The target is a bacterial universal stress family protein.

Target sequence: MEKSILVAISDSASSRAVLDCVETLFLNDKEVKITLCHIFRQPSASSELMGKKFTAKETKRREAILLDARARIVNWGGDPARIHTLLAAEPYPTVADGIIDQQKKYHYDIIVIGRKKMSKAEEFVMGDASVRLVRAIEDASILVVKTRQK

Starting minibinder sequence: GKFFLRIEIPGPIRVESNFYNVEIFEFIANLLIKKGLPAKIIIVIDDDDDDDLDDEDFKEAEKIAEELSKKLGIDVIVKGPDGSKKIKKKKKK

The predicted pose of the binder on its target:
């Protein structure tokens, strides 16, 4: 049975660890469809003041991030017919809000996200984003890839 | 959901799932095991604001853990707010 996988791609270094994980686990599975997704976060007030030309430039830049990620997977031997991109163009308050919205629009079996490594104190103060997603998304498994900050 | 399913691996990967579809969780777990990654399977009992976790909730989690341990051939841990219990795999994986 085909498994549909949503992979959240950020414009940060954490995307490399996420892509490494996806390539290790799913690259050679013929029953897997991969959607590389980038979530627009709500822009800062200064970004909104820049207007339509700035918004179009940011959209193009973020599309390039997705195309680069797809090209990387294909270069490792991924089947281009099984690897899709999705730019979630609605501005969202958080990445998690965007992921929840994508799941409402289309069912994914597995959602892959990246998270920087946090101390116990940081997790206590900030909360664990993967727990929020698991509670909000009842029909998918959340795969969390911890990334190194340095 | 009252239960979360979790896979922990030494290194960068953690899988968490609502208990809605054990088959997807098992699919991921089997991939990790097949790749030789030392996975720790954990059933986490949710300790939300209700605080009405009783022996029946813990026993249900243990039953689920025993079934998963049998299917996957590895130990499964039941983790509650006050502690953890390991469900050991049966001999002969």
């Amino acid at each position: 049975m085909e498994k549909s996988i949503l992979v959240a791609i950020s414009d940060s270094a954490s995307s490399r660890a996420v892509l490494d994980c996806v390539e290790t686990l799913f690259l050679n599975d013929k029953e897997v469809k991969i959607t590389l997704c980038h979530i627009f976060r709500q822009p800062s007030a200064s970004s909104e003041l820049m207007g339509k030309k700035f918004t179009a430039k940011e959209t193009k830049r973020r599309e390039a991030i997705l195309l680069d990620a797809r090209a990387r997977i294909v270069n490792w031997g991924g089947d281009p017919a099984r690897i899709h991109t999705l730019l979630a163009a609605e501005p969202y308050p958080t990445v998690a809000d965007g992921i929840i919205d994508q799941q409402k629009k289309y069912h994914y079996d597995i959602i892959v996200i990246g998270r920087k490594k946090m101390s116990k104190a940081e997790e206590f103060v900030m909360g664990d984003a993967s727990v929020r997603l698991v509670r909000a998304i009842e029909d998918a498994s959340i795969l969390v890839v911890k990334t190194r900050q340095k | 959901g009252k239960f979360f399913l979790r896979i922990e691996i030494p290194g960068p990967i953690r899988v968490e799932s609502n208990f809605y579809n054990v088959e997807i969780f098992e699919f991921i777990a089997n991939l990790l095991i097949k790749k030789g990654l030392p996975a720790k399977i954990i059933i986490v009992i949710d300790d939300d604001d209700d605080d009405d976790l009783d022996d029946e909730d813990f026993k249900e989690a243990e039953k689920i853990a025993e079934e998963l341990s049998k299917k996957l051939g590895i130990d499964v841990i039941v983790k509650g707010p006050d502690g953890s219990k390991k469900i050991k795999k049966k001999k002969k994986k």

All structures and effects described here are predictions from a structural model and have not been verified by experiment.

The first design substitutes I13V in the binder and leaves predicted binding essentially unchanged. On strand 2, I13 rests against target C21 and L143, while the shorter valine reaches only L143. The starting binder remains the parent sequence, the best so far and the basis for the next design.

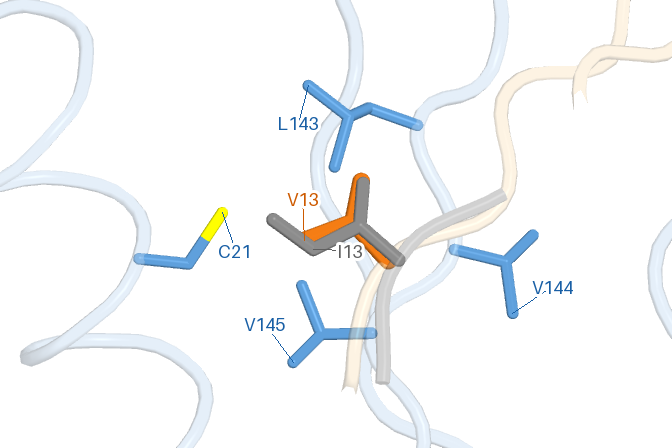
I13V near target C21, L143, V144 and V145, with the old side chain in gray, the new one in orange and target residues in blue. Here and below, any dashes link polar atoms that lie close in one sampled model; the text goes by what most predictions agree on, which may be fewer bonds.

F4Y, on strand 1, is neutral in the calculation and is not kept. The ring moves from target V134 and R135 to V131 and V134, apparently trading one contact for another of similar value.

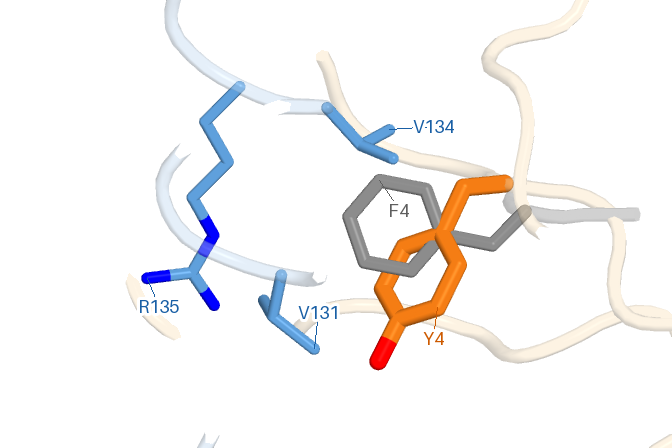
F4Y beside target V131, V134 and R135.

R14E/L32P is predicted to impair binding severely, and the model cannot place this binder reliably. In the parent sequence, R14 forms a salt bridge with target D128 but lies near the positive R115 and K146, and L32 contacts target L25. Proline may disrupt helix 1, although this design cannot separate that effect from the charge reversal.

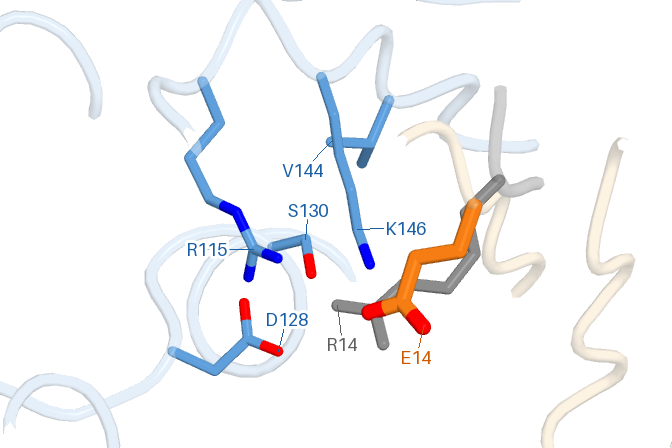
R14E, overlaid on the parent's pose, near target R115, D128, S130, V144 and K146.

E16L is predicted to improve binding and gives a new parent sequence. Glutamate hydrogen-bonds to target S130, whereas leucine lies against S130, V131 and V134 and keeps the backbone hydrogen bond to I142. A nonpolar side chain probably suits this valine-lined helical surface better than a charged one. Binder N21 also gains a hydrogen bond to the backbone of target D139.

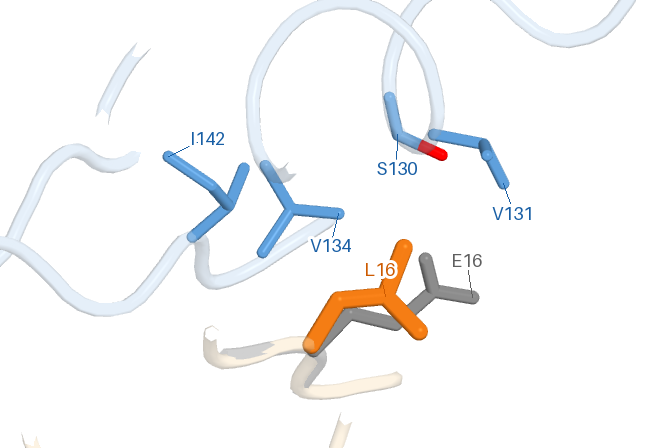
E16L with target S130, V131, V134 and I142.

V15Y/N18I/I24T comes out far behind in the prediction. The binder adopts a different pose, with Y15 pairing with target K146 and I18 losing the contact that asparagine made with E138. On helix 1, T24 keeps target I110 and bonds to S141, but gives up K3 and D109. The shift cannot be assigned to any single substitution.

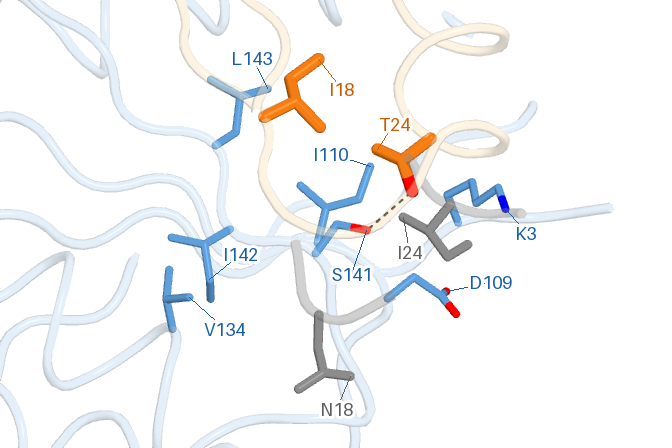
I24T and N18I among target K3, D109, I110, V134, S141, I142 and L143.

L32F is disfavored by the calculation. Both side chains touch target L25, so the contacts offer no clear explanation; the rigid ring may simply fit less well.

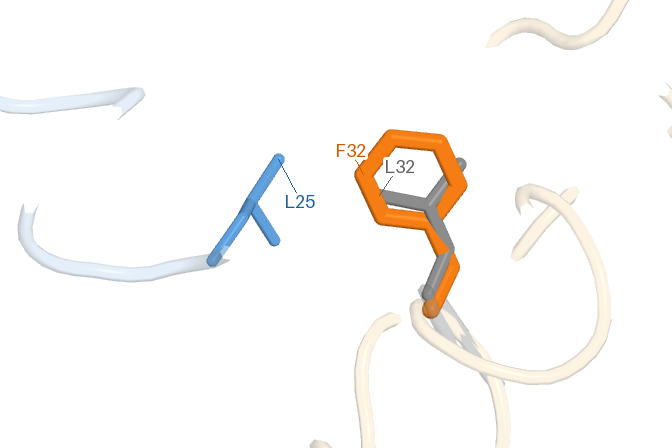
L32F next to target L25.

L37F is also expected to hurt. This loop leucine only grazes target L25, and phenylalanine reaches target T24. However, binder K35 loses its contact with L25 and binder N21 its bond to D139, suggesting that the ring unsettles the surrounding interface.

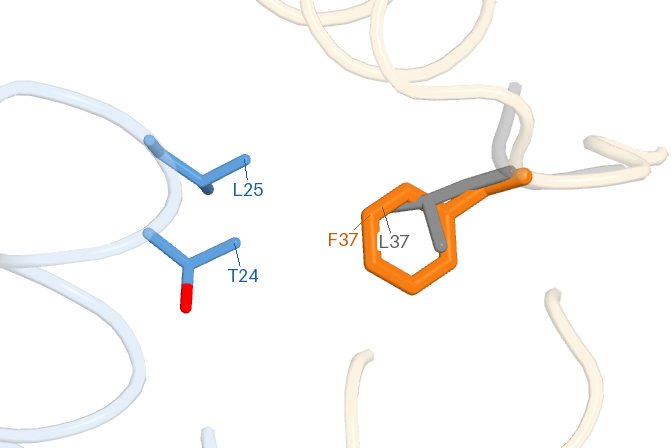
L37F near target T24 and L25.

L16D/I24M is predicted to bind worse. Methionine retains the contacts of I24 with target K3, D109 and I110. Aspartate hydrogen-bonds to target S130, but abandons V131 and V134 and brings a negative charge close to D128. Position 16 is thus the likelier cause, consistent with the earlier gain from replacing glutamate.

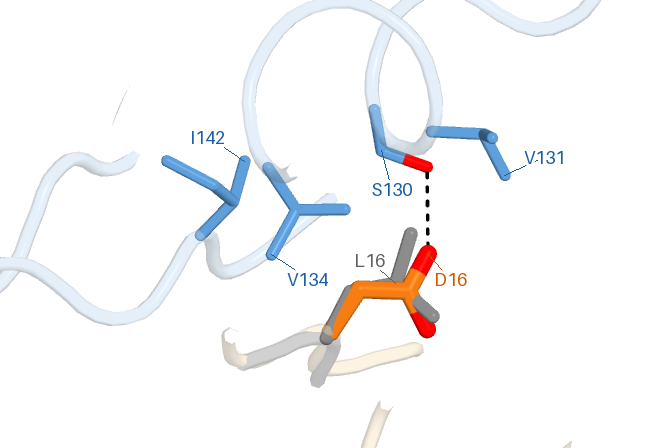
L16D facing target S130, V131, V134 and I142.

The calculation strongly disfavors L16S/N18Y. The backbone of S16 pairs with target V144 instead of I142, while Y18 takes over both the I142 pairing and the V134 contact. Strand 2 appears to slip by two residues, perhaps because tyrosine covers the nonpolar patch that serine cannot.

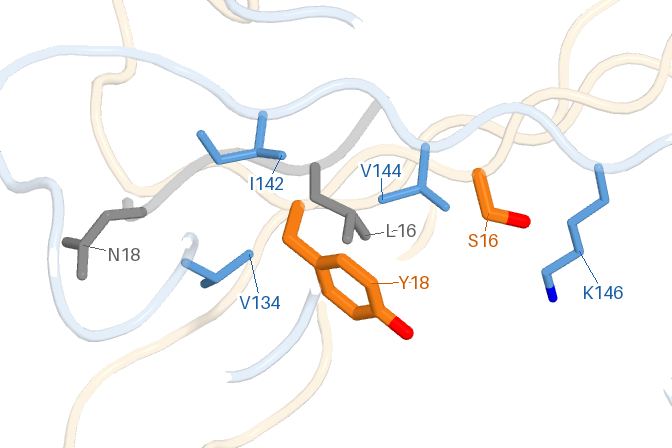
L16S and N18Y, with the old binder overlaid on the new pose, near target V134, I142, V144 and K146.

S17L/A39G is expected to hurt badly and yields no dependable model of the complex. Leucine cannot make the side-chain hydrogen bond that binder S17 forms with target S141, and may crowd the site. Loop residue A39 has no stable target contact, but glycine could loosen the binder's fold, so either substitution may be responsible.

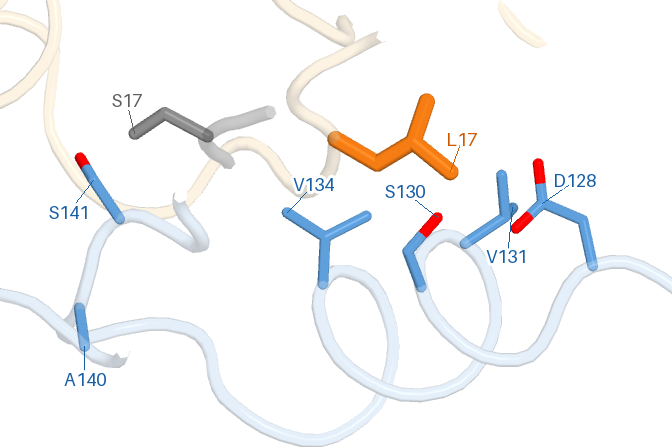
S17L, overlaid on the parent's pose, near target D128, S130, V131, V134, A140 and S141.

With I13V/R14D/L16R, the design is predicted to bind much worse. V13 again loses target C21, which was harmless by itself, and D14 keeps the backbone bond to V144 while touching K146. R16 hydrogen-bonds to target S130 but forfeits leucine's contacts with V131 and V134. That loss plausibly contributes, though it is not isolated here.

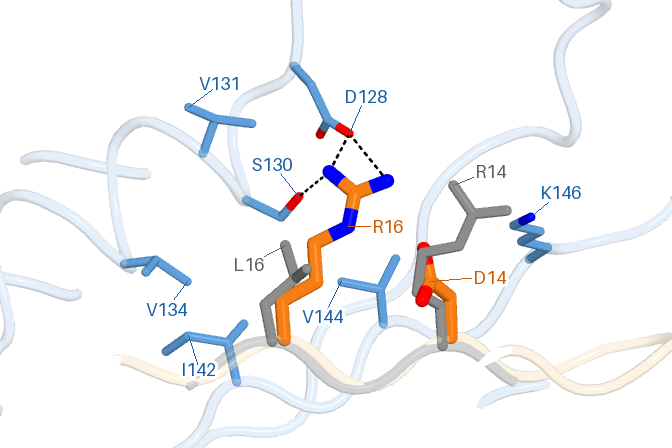
L16R and R14D with target D128, S130, V131, V134, I142, V144 and K146.

P12D/F27Y comes out ahead in the prediction and becomes the parent sequence. D12 preserves proline's backbone bond to target K146. On helix 1, Y27 keeps the ring's contacts with target K3 and I110, adds F26, and hydrogen-bonds to D29. Tyrosine seems well matched to a nonpolar patch with an acidic rim, although D12 may share the credit.

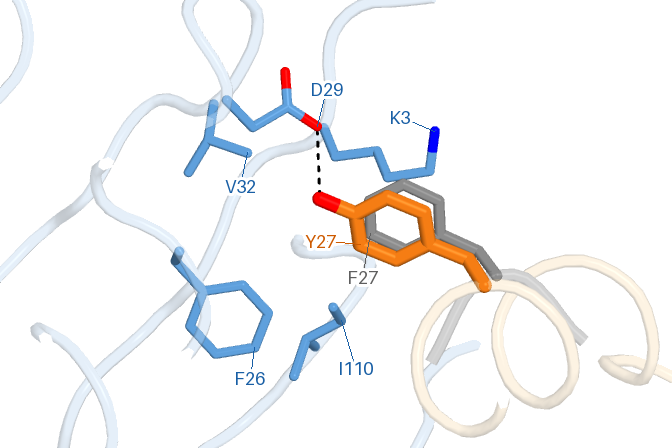
F27Y among target K3, F26, D29, V32 and I110.

N18Q/Y20G/L31I is favored by the calculation, and all three substitutions are carried forward. Q18 still touches target E138, and its longer side chain now hydrogen-bonds to the backbone of V134 and R135. Glycine removes a loop tyrosine that only brushed E138, and I31 contacts target L25 and F26 as leucine did. The glutamine bonds are the most evident source of the gain, but are not tested separately.

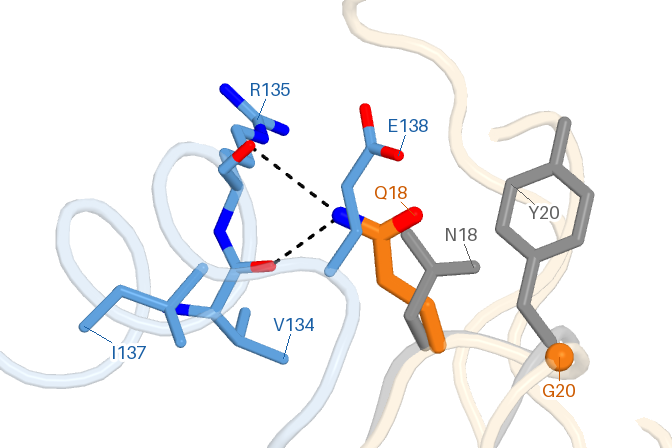
N18Q and Y20G near target V134, R135, I137 and E138.

F4R makes no appreciable difference to the prediction and is not retained. Arginine loses the ring's contacts with target V134 and R135 and places a positive charge near R135. This tolerance suggests that position 4 contributes little.

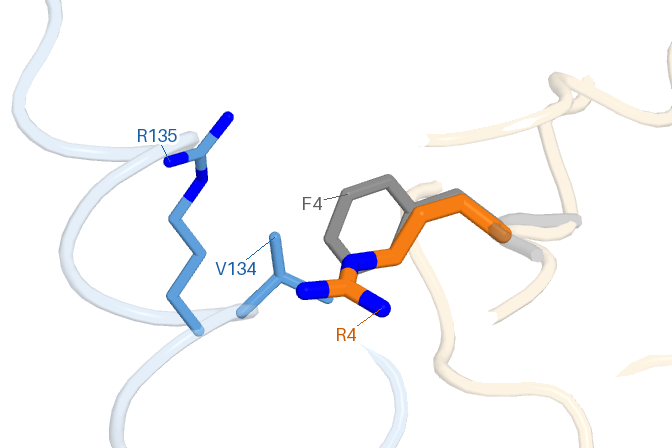
F4R beside target V134 and R135.

R14E/D48E comes out level with the parent sequence, which stays in place. E14 keeps the backbone bond to target V144 and replaces repulsion from R115 and K146 with a salt bridge to R115, but now lies near the negative D128. Position 48 has no lasting target contact in either form. The mixed charges around position 14 seem to accept either sign, pointing to proline as the main problem in R14E/L32P.

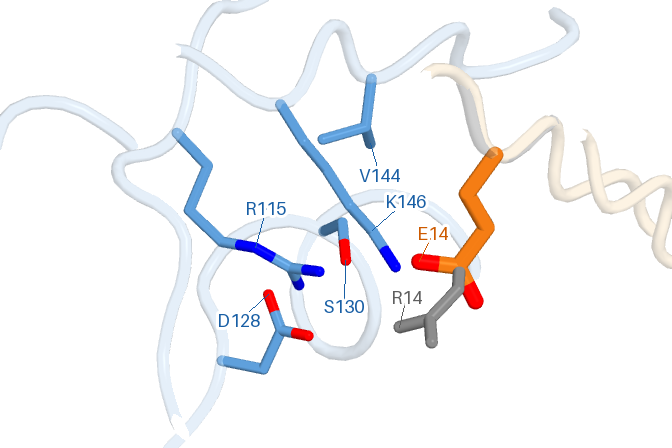
R14E among target R115, D128, S130, V144 and K146.

D12E/I13F/N21D is predicted to impair binding. E12 keeps the backbone bond to target K146, and F13 extends the contacts with C21 and L143 to L25 and V145. In the binder loop, however, D21 loses asparagine's hydrogen bonds to target S141 and the A140 backbone. Repulsion from nearby target acids may contribute, as may crowding by F13.

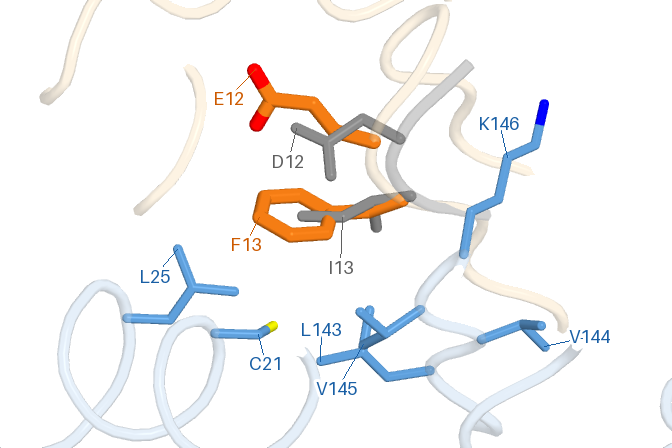
I13F and D12E with target C21, L25, L143, V144, V145 and K146.

N21E/F25M falls far behind in the prediction. E21 also loses the hydrogen bonds of N21 and sits against target A140 and the negative D139. Binder position 25 only skims target S141 before and after, though binder L32 loses its contact with target L25. An acid at position 21 is again suspect, but methionine could also alter how helix 1 sits.

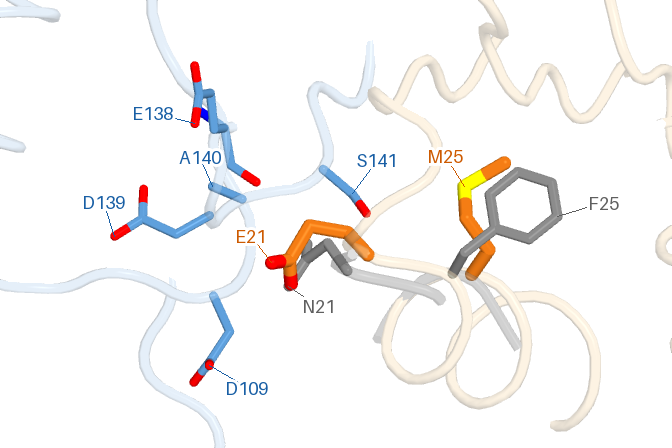
N21E and F25M near target D109, E138, D139, A140 and S141.

N21G is expected neither to help nor to hurt, and is not adopted. Glycine gives up the asparagine contacts but forms a backbone hydrogen bond with target E138, while binder S17 and F25 gain bonds to A140 and S141, respectively. Since the side chain can be removed, the setbacks with D21 and E21 more likely reflect their charge or the accompanying substitutions than lost hydrogen bonds alone.

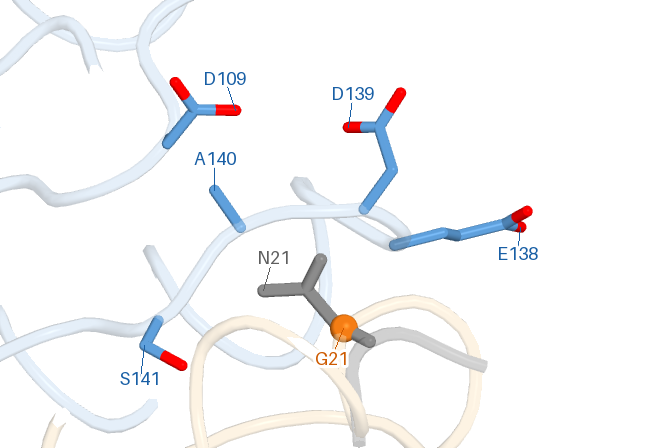
N21G near target D109, E138, D139, A140 and S141.

The best design overall carries P12D/E16L/N18Q/Y20G/F27Y/L31I. It is predicted to bind far better than the starting binder, and its interface is modelled with confidence.

Final sequence: GKFFLRIEIPGDIRVLSQFGNVEIFEYIANILIKKGLPAKIIIVIDDDDDDDLDDEDFKEAEKIAEELSKKLGIDVIVKGPDGSKKIKKKKKK

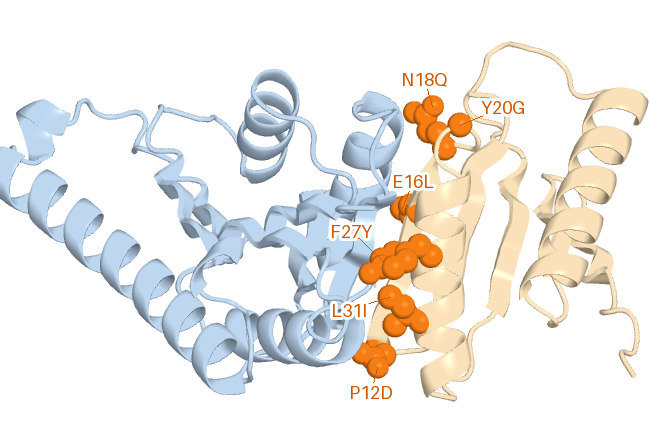
The final complex, with the target in pale blue, the binder in pale orange and side chains that differ from the start as orange spheres.

The predictions favor a binder whose strand 2 pairs with the target's edge strand, with positions 12, 14 and 16 bonding through their backbones to K146, V144 and I142. The clearest side-chain preference is for leucine at binder position 16, against the target helix around V134. Isoleucine or valine serves at 13, and the best design has serine at 17 bonding to target S141 and glutamine at 18 reaching the backbone of V134 and R135. Position 21 accepts asparagine or glycine, position 14 either charge, and position 4 an aromatic residue or arginine.

On helix 1, the favored design has aliphatic side chains at 24, 28, 31 and 32 covering target I110, L25 and F26, and tyrosine at 27 reaching target D29. The calculations argue against charged or small polar residues at binder position 16 and against phenylalanine at 32 or 37. Proline at 32, acids at 21, leucine at 17 and large hydrophobic residues at 18 also appear best avoided, although each was tested only alongside other substitutions.